The target was a DUF1033 domain-containing protein from Planococcaceae.

Target sequence: MYEVIYMKADYEPWWMFEDWEEMIRSRQSFHTIEEARSYLEQMLGDFRNQYEHEEMRKNCFYAFWTKTETVYCDGCDDDQQIYHGVILMKDGKPHRIFEQ

Starting minibinder: QQQQQQRRRRHRQRVARRLLAGLKNKKATPEQIKETFESIVDLIPELEASERASLKAQLQQAAQEVKGNPYAALKQDLIKALMRALDRGAAAQ

Backbone model:
């Protein structure tokens, strides 16, 4: 079972902090890797048109952001960068877009 | 430019703080402890020299704090490995 996860948080998706699942905004499941790749590539293309910056790690985590999109943090009296994170998953674990 | 650098520095500090809390978490499983270790390894190349020194000091303190924790030996071994990784990065700087 393959999934493409979209999350929105004040940290990048590759840290997978203990609350990362609470930050998930959408989750789409697929039976085949080919379907998951097609959906993932469409989402990445859309996000590249929407956000100023992109970083990818391990071919399974993507972070997108725009400098001015922030959230105020009461505890630190500071604005936090908002990251739009995309994760490719297989059987609940991060999965590289091209296995191997 | 300076504002963006300060924001990124504060962000790294928050990330480091959360990762260290994960190592000290008494409820963490061995798998979670190892995942946290790997995340700290991934953070080290992003740190400036002063941030590496600060992280090393915090790891030294964490090694004492995890005594008596579940999986204390594993946590202490991984902290030692992190401190060695920080020393290698400092020598390369």
């Amino acid at each position: 079972m393959y999934e493409v996860i979209y999350m929105k948080a004040d940290y990048e998706p590759w840290w997978m902090f203990e609350d990362w699942e609470e930050m998930i905004r959408s989750r789409q499941s697929f039976h085949t890797i080919e379907e998951a790749r097609s959906y993932l590539e469409q989402m990445l293309g859309d996000f590249r048109n929407q956000y100023e910056h992109e970083e990818m790690r391990k071919n399974c985590f993507y972070a997108f952001w725009t400098k001015t999109e922030t959230v105020y943090c009461d505890g630190c009296d500071d604005d936090q960068q908002i990251y739009h994170g995309v994760i490719l998953m297989k059987d609940g674990k991060p999965h590289r877009i091209f296995e191997q | 430019q300076q504002q963006q650098q300060q924001r990124r520095r504060r962000h790294r500090q928050r990330v480091a703080r959360r990762l260290l809390a994960g190592l000290k978490n008494k409820k963490a499983t061995p798998e979670q402890i190892k995942e946290t270790f790997e995340s700290i390894v991934d953070l080290i190349p992003e740190l400036e020299a002063s941030e590496r020194a600060s992280l090393k000091a915090q790891l030294q303190q964490a090694a004492q704090e995890v005594k008596g924790n579940p999986y204390a030996a594993l946590k202490q071994d991984l902290i030692k490995a992190l401190m060695r990784a920080l020393d290698r990065g400092a020598a390369a700087q």

Every structure and binding outcome here came from computed models of the complex, and none was measured.

## Candidate 1: Q1S+Q32R

Introduced into the starting design, our first reference, Q1S+Q32R produced a predicted gain in binding. Neither glutamine had held a steady contact with the target, and the serine made none either. The arginine, on binder helix 2, hydrogen-bonded to the backbone of target M16. That was a plausible source of the gain, although the replacements were never separated. Both were carried into the new reference.

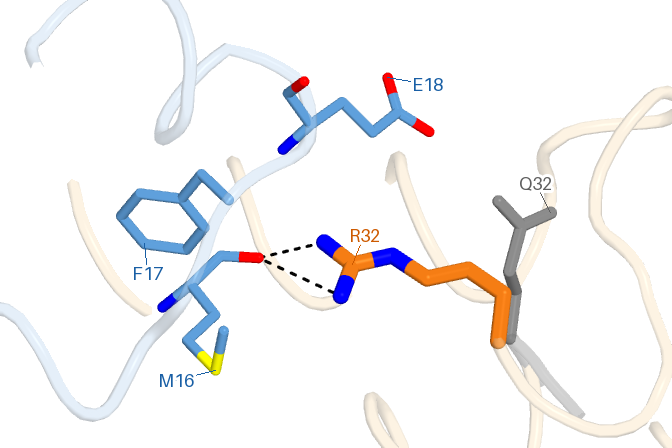
Q32R beside target M16, F17 and E18, with the old side chain gray, the new one orange and target residues blue. In every panel, a dashed line is a polar contact in that particular model; some don't hold up in repeat predictions, and the text doesn't count them.

## Candidate 2: Q4Y+V15F

For Q4Y+V15F, predicted affinity fell far below the reference. On binder helix 1, the tyrosine stayed against target K67 and added a hydrogen bond to target W65. The phenylalanine kept valine's contacts with target W15 and F17 and also reached target Y11. Meanwhile, binder H11 traded target Y11 and E12 for Q80, so the larger ring may have crowded its neighbor.

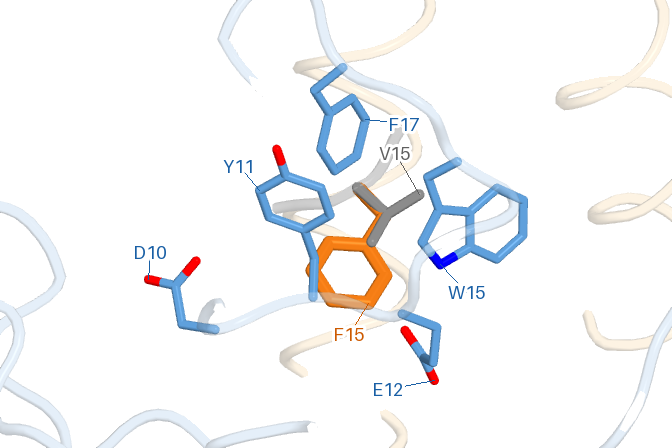
V15F with target D10, Y11, E12, W15 and F17.

## Candidate 3: L19F+N25Y

Bearing L19F+N25Y, the binder was predicted to bind much less strongly. Binder L19 had rested against target W15 and F17, while N25, in a binder loop, had hydrogen-bonded to target E18. This candidate could not be placed reliably on the target, leaving us no new contacts to interpret.

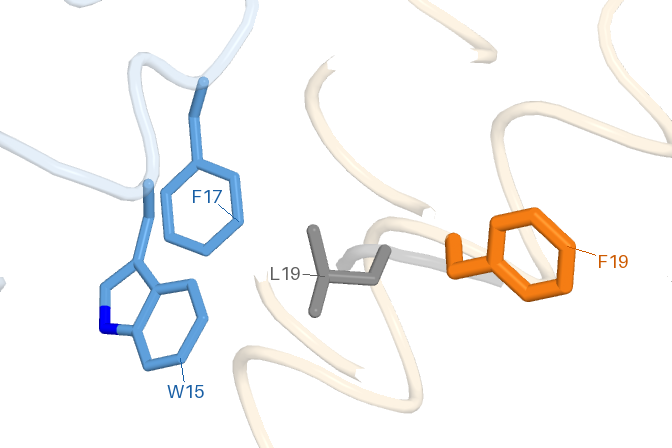
L19F overlaid on the reference pose, with target W15 and F17.

## Candidate 4: Q4E

Binding was modelled for Q4E, which neither helped nor hurt. The binder's glutamine had leaned on target K67, and glutamate formed a salt bridge with it. Charges are costly to pull out of water, which may have cancelled the benefit. The reference stayed as it was.

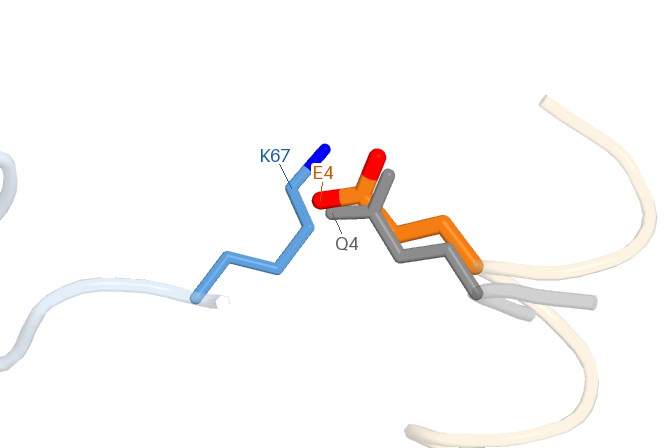
Q4E beside target K67.

## Candidate 5: R18Q

Placed in the reference, R18Q produced a large loss in predicted binding. On binder helix 1, arginine had both lain against target F17 and formed a salt bridge with target D19. Neutral glutamine kept only the packing, and binder R14 switched its salt bridge from target D78 to D10. A positive charge reaching D19 therefore seemed important.

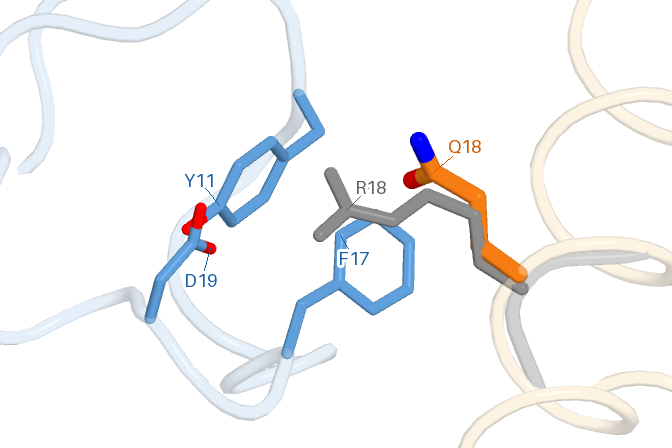
R18Q with target Y11, F17 and D19.

## Candidate 6: E31A+S39L

With E31A+S39L, predicted affinity stayed level, and the reference was kept. Binder E31 had only grazed target K93, so alanine gave up little. Further along helix 2, leucine met target W15 just as serine had, and the extra hydrophobic bulk brought no evident reward.

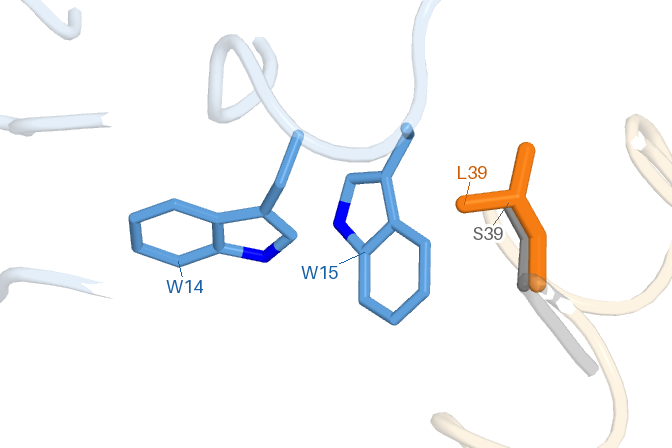
S39L beside target W14 and W15.

## Candidate 7: E35F

Carrying E35F, the binder was predicted to bind more strongly. The glutamate on helix 2 had had no stable partner on the target, whereas phenylalanine settled against target W15 and M16. The likely explanation was that the ring covered nonpolar surface poorly suited to a carboxylate. E35F joined Q1S and Q32R in the reference.

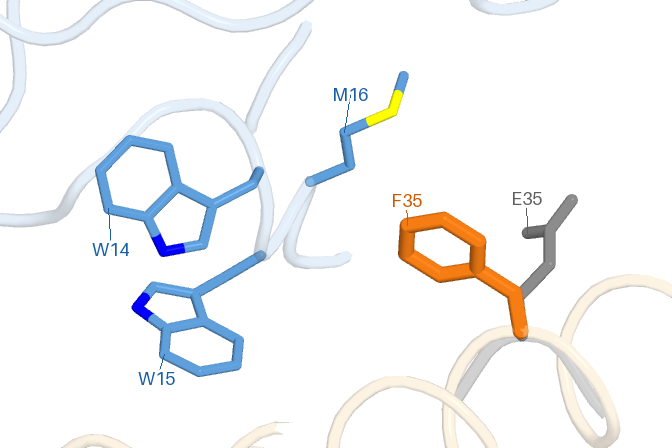
E35F with target W14, W15 and M16.

## Candidate 8: H11Y

Next came H11Y, which made no real difference to computed binding. Like the histidine, the binder's new tyrosine touched target E12 and hydrogen-bonded to it, but the contact with target Y11 disappeared. Binder R10 and R14 each lost a contact with target D78, while R14 gained a hydrogen bond to target Q80. The exchange appeared even and was not adopted.

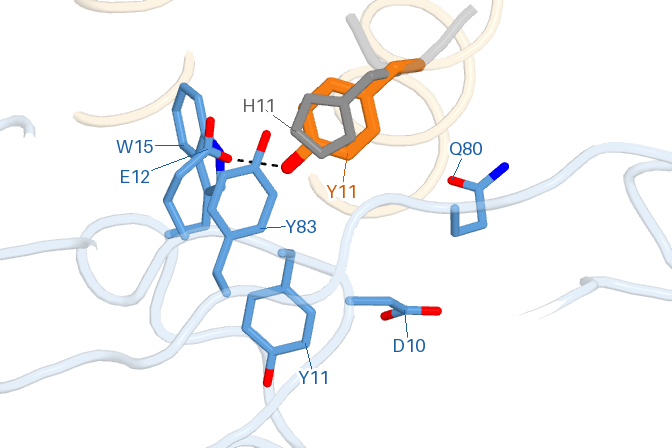
H11Y among target D10, Y11, E12, W15, Q80 and Y83.

## Candidate 9: F35Y+E46D

Introduced into the reference, F35Y+E46D produced no net change in predicted binding and was set aside. Tyrosine stayed against target M16 but exchanged packing on target W15 for a hydrogen bond to the backbone of W14. Binder E46 had formed a salt bridge with target R57, which the shorter aspartate scarcely reached. Binder N25 also lost its hydrogen bond to target E18. Either these losses mattered little or the new bond offset them.

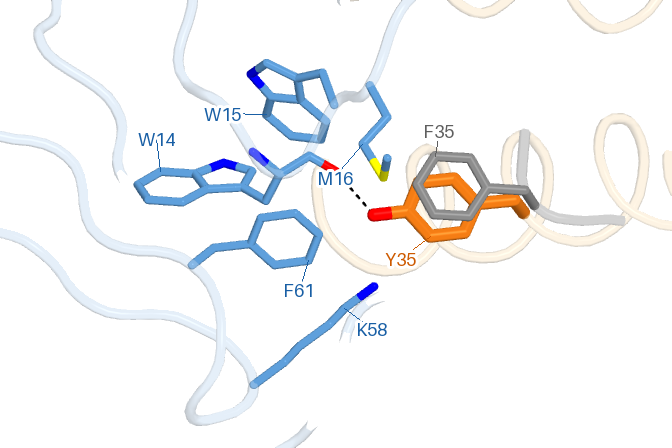
F35Y with target W14, W15, M16, K58 and F61.

## Candidate 10: V15A+E46L

For V15A+E46L, modelled affinity dropped sharply. Alanine still touched target W15 but no longer reached F17, and leucine could not keep the salt bridge to target R57. Binder R10 and H11 also lost packing against target D78 and Y11, respectively. Since the previous candidate had tolerated losing that bridge, a gap at binder position 15 was the likelier cause, though it was not isolated.

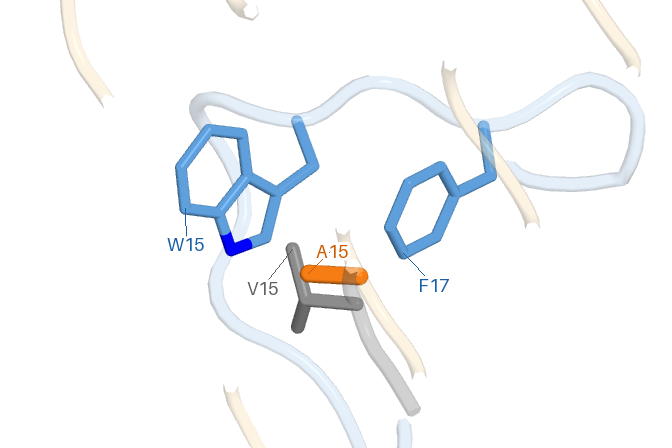
V15A beside target W15 and F17.

## Candidate 11: L19F

Bearing L19F alone, the binder was expected to bind far more weakly. Leucine had fitted against target W15 and F17, and with phenylalanine there was again no trustworthy model of the complex. So this replacement did harm even without N25Y. Perhaps the rigid ring was too bulky, but no contacts were available to confirm that.

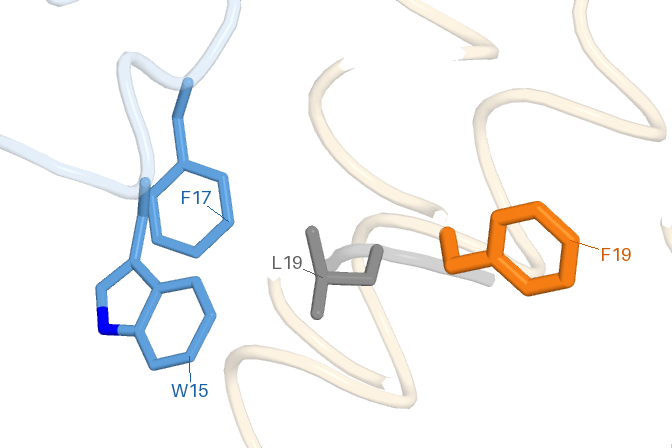
L19F superimposed on the reference pose, beside target W15 and F17.

## Candidate 12: V15L+R18A

Binding was computed for V15L+R18A, which hurt it badly. Leucine preserved valine's contacts with target W15 and F17, while alanine touched F17 but gave up the salt bridge to target D19. Binder R14 again moved from target D78 to D10. New hydrogen bonds, from binder R7 to the target K67 backbone and from R14 to target Q80, apparently could not compensate. This echoed R18Q, although leucine may have contributed.

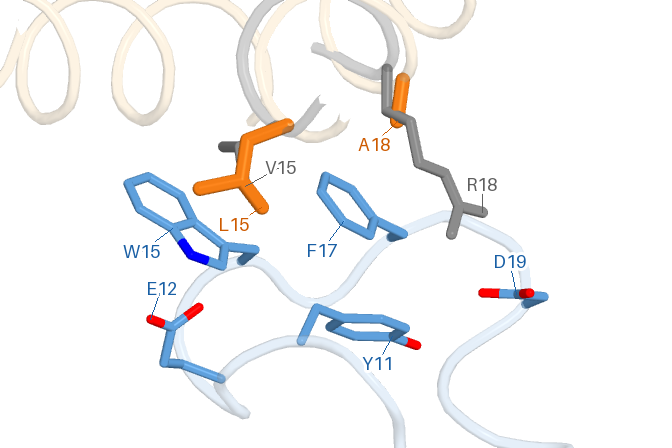
V15L+R18A with target Y11, E12, W15, F17 and D19.

## Candidate 13: S39P+A73K

Added to the reference, S39P+A73K produced a steep predicted loss in binding. Binder S39 had touched target W15, whereas A73, on binder helix 4, had made no lasting contact. No dependable bound arrangement emerged. Proline lacks the backbone hydrogen-bond donor a helix relies on and may have distorted helix 2, but the lysine could not be cleared.

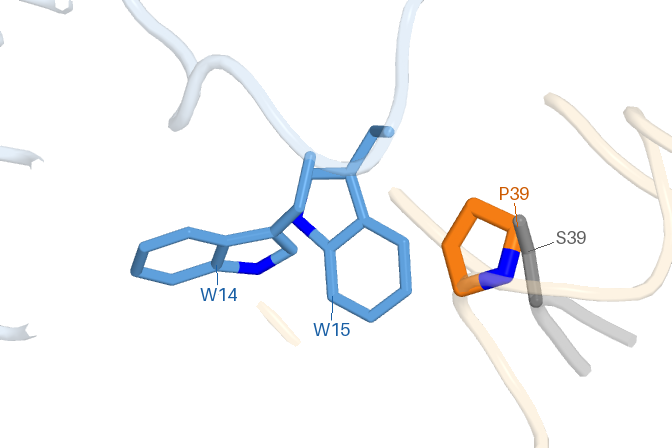
S39P overlaid on the reference pose, with target W14 and W15.

## Candidate 14: R10A

With R10A, predicted affinity was retained. Alanine gave up both the packing and the salt bridge with target D78, and binder R14 lost its own bridge to that residue. In contrast to the pairing with target D19, these seemed dispensable. With nothing gained, the reference kept R10.

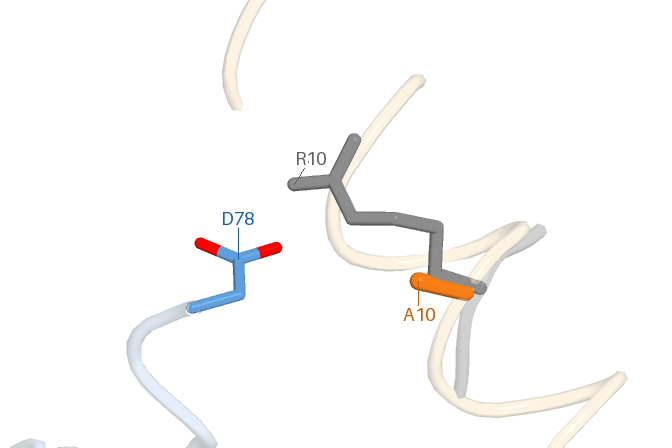
R10A beside target D78.

## Candidate 15: F35A

Carrying F35A, the binder was predicted to bind less strongly. Trimming the ring to a methyl group removed the contacts with target W15 and M16. This suggested that E35F had helped through the packing it added, beyond simply removing a negative charge.

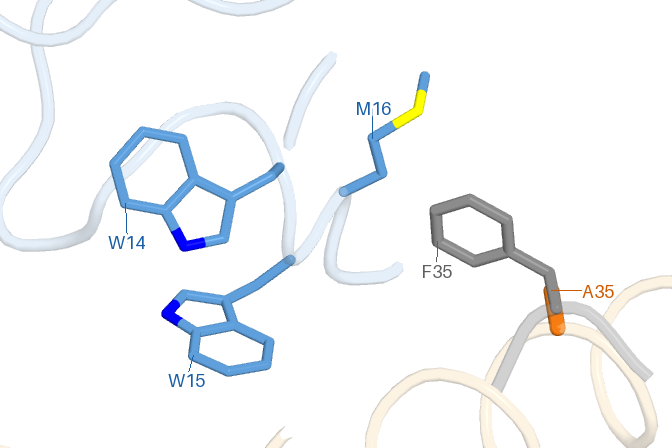
F35A with target W14, W15 and M16.

## Candidate 16: R32K+E46K

Binding was modelled for R32K+E46K, which left it about the same, and the reference stood. Binder K32 kept the hydrogen bond to the target M16 backbone, without the packing on target F17 and E18 that arginine showed in the reference. Binder K46 put a positive charge near target R57, where a salt bridge had been. Elsewhere, binder F35 lost target W15, and binder R7 gained a hydrogen bond to the target K67 backbone. The contacts did not readily explain why so much was tolerated.

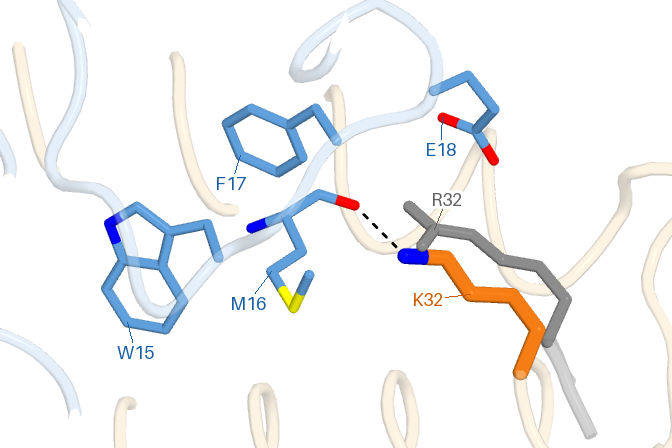
R32K with target W15, M16, F17 and E18.

## Candidate 17: V15I+R18A

Introduced into the reference, V15I+R18A produced a loss in predicted binding. Isoleucine maintained the contacts with target W15 and F17, and binder R14 gained a hydrogen bond to target Q80. Alanine again touched target F17 without bridging to D19. The loss was milder than with V15L+R18A, hinting that position 15 preferred a side chain branched near the backbone, like valine.

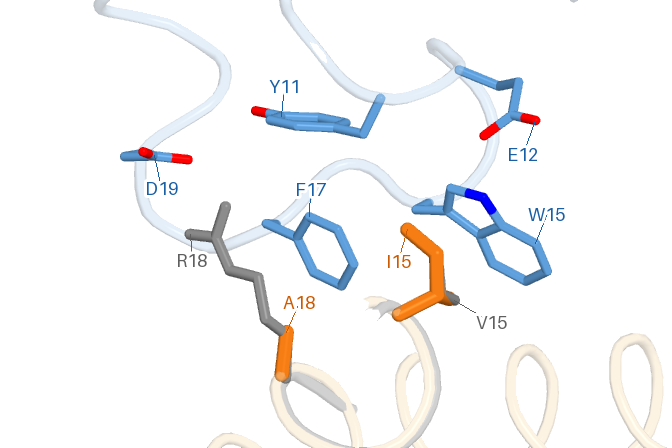
V15I+R18A with target Y11, E12, W15, F17 and D19.

## The final design and its lessons

The best design was candidate 7, carrying Q1S+Q32R+E35F. It was predicted to bind far better than the start, with a confidently modelled interface.

Final sequence: SQQQQQRRRRHRQRVARRLLAGLKNKKATPERIKFTFESIVDLIPELEASERASLKAQLQQAAQEVKGNPYAALKQDLIKALMRALDRGAAAQ

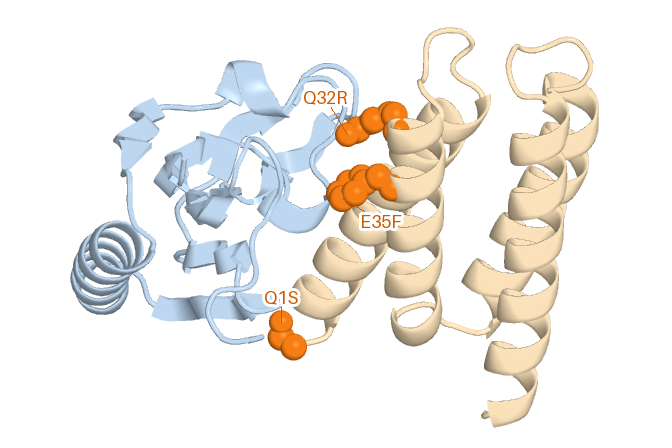
The final complex, with the target pale blue, the binder pale orange and side chains changed from the start as orange spheres.

So what did this target want? The predictions favored a close nonpolar fit around target W15, M16 and F17. On the binder, that meant valine at 15, leucine at 19 and an aromatic ring at 35, with S39 and L43 also lining target W15. Beside that patch, they favored arginine at 18 to pair with target D19, and probably a long, basic hydrogen-bond donor at 32 for the target M16 backbone. Salt bridges from binder positions 4, 10 and 46 appeared to matter little.

The predictions disfavored phenylalanine at binder position 19, a neutral residue at 18 and alanine at 35. On the evidence of paired replacements only, they also argued against resizing position 15 or putting proline into helix 2.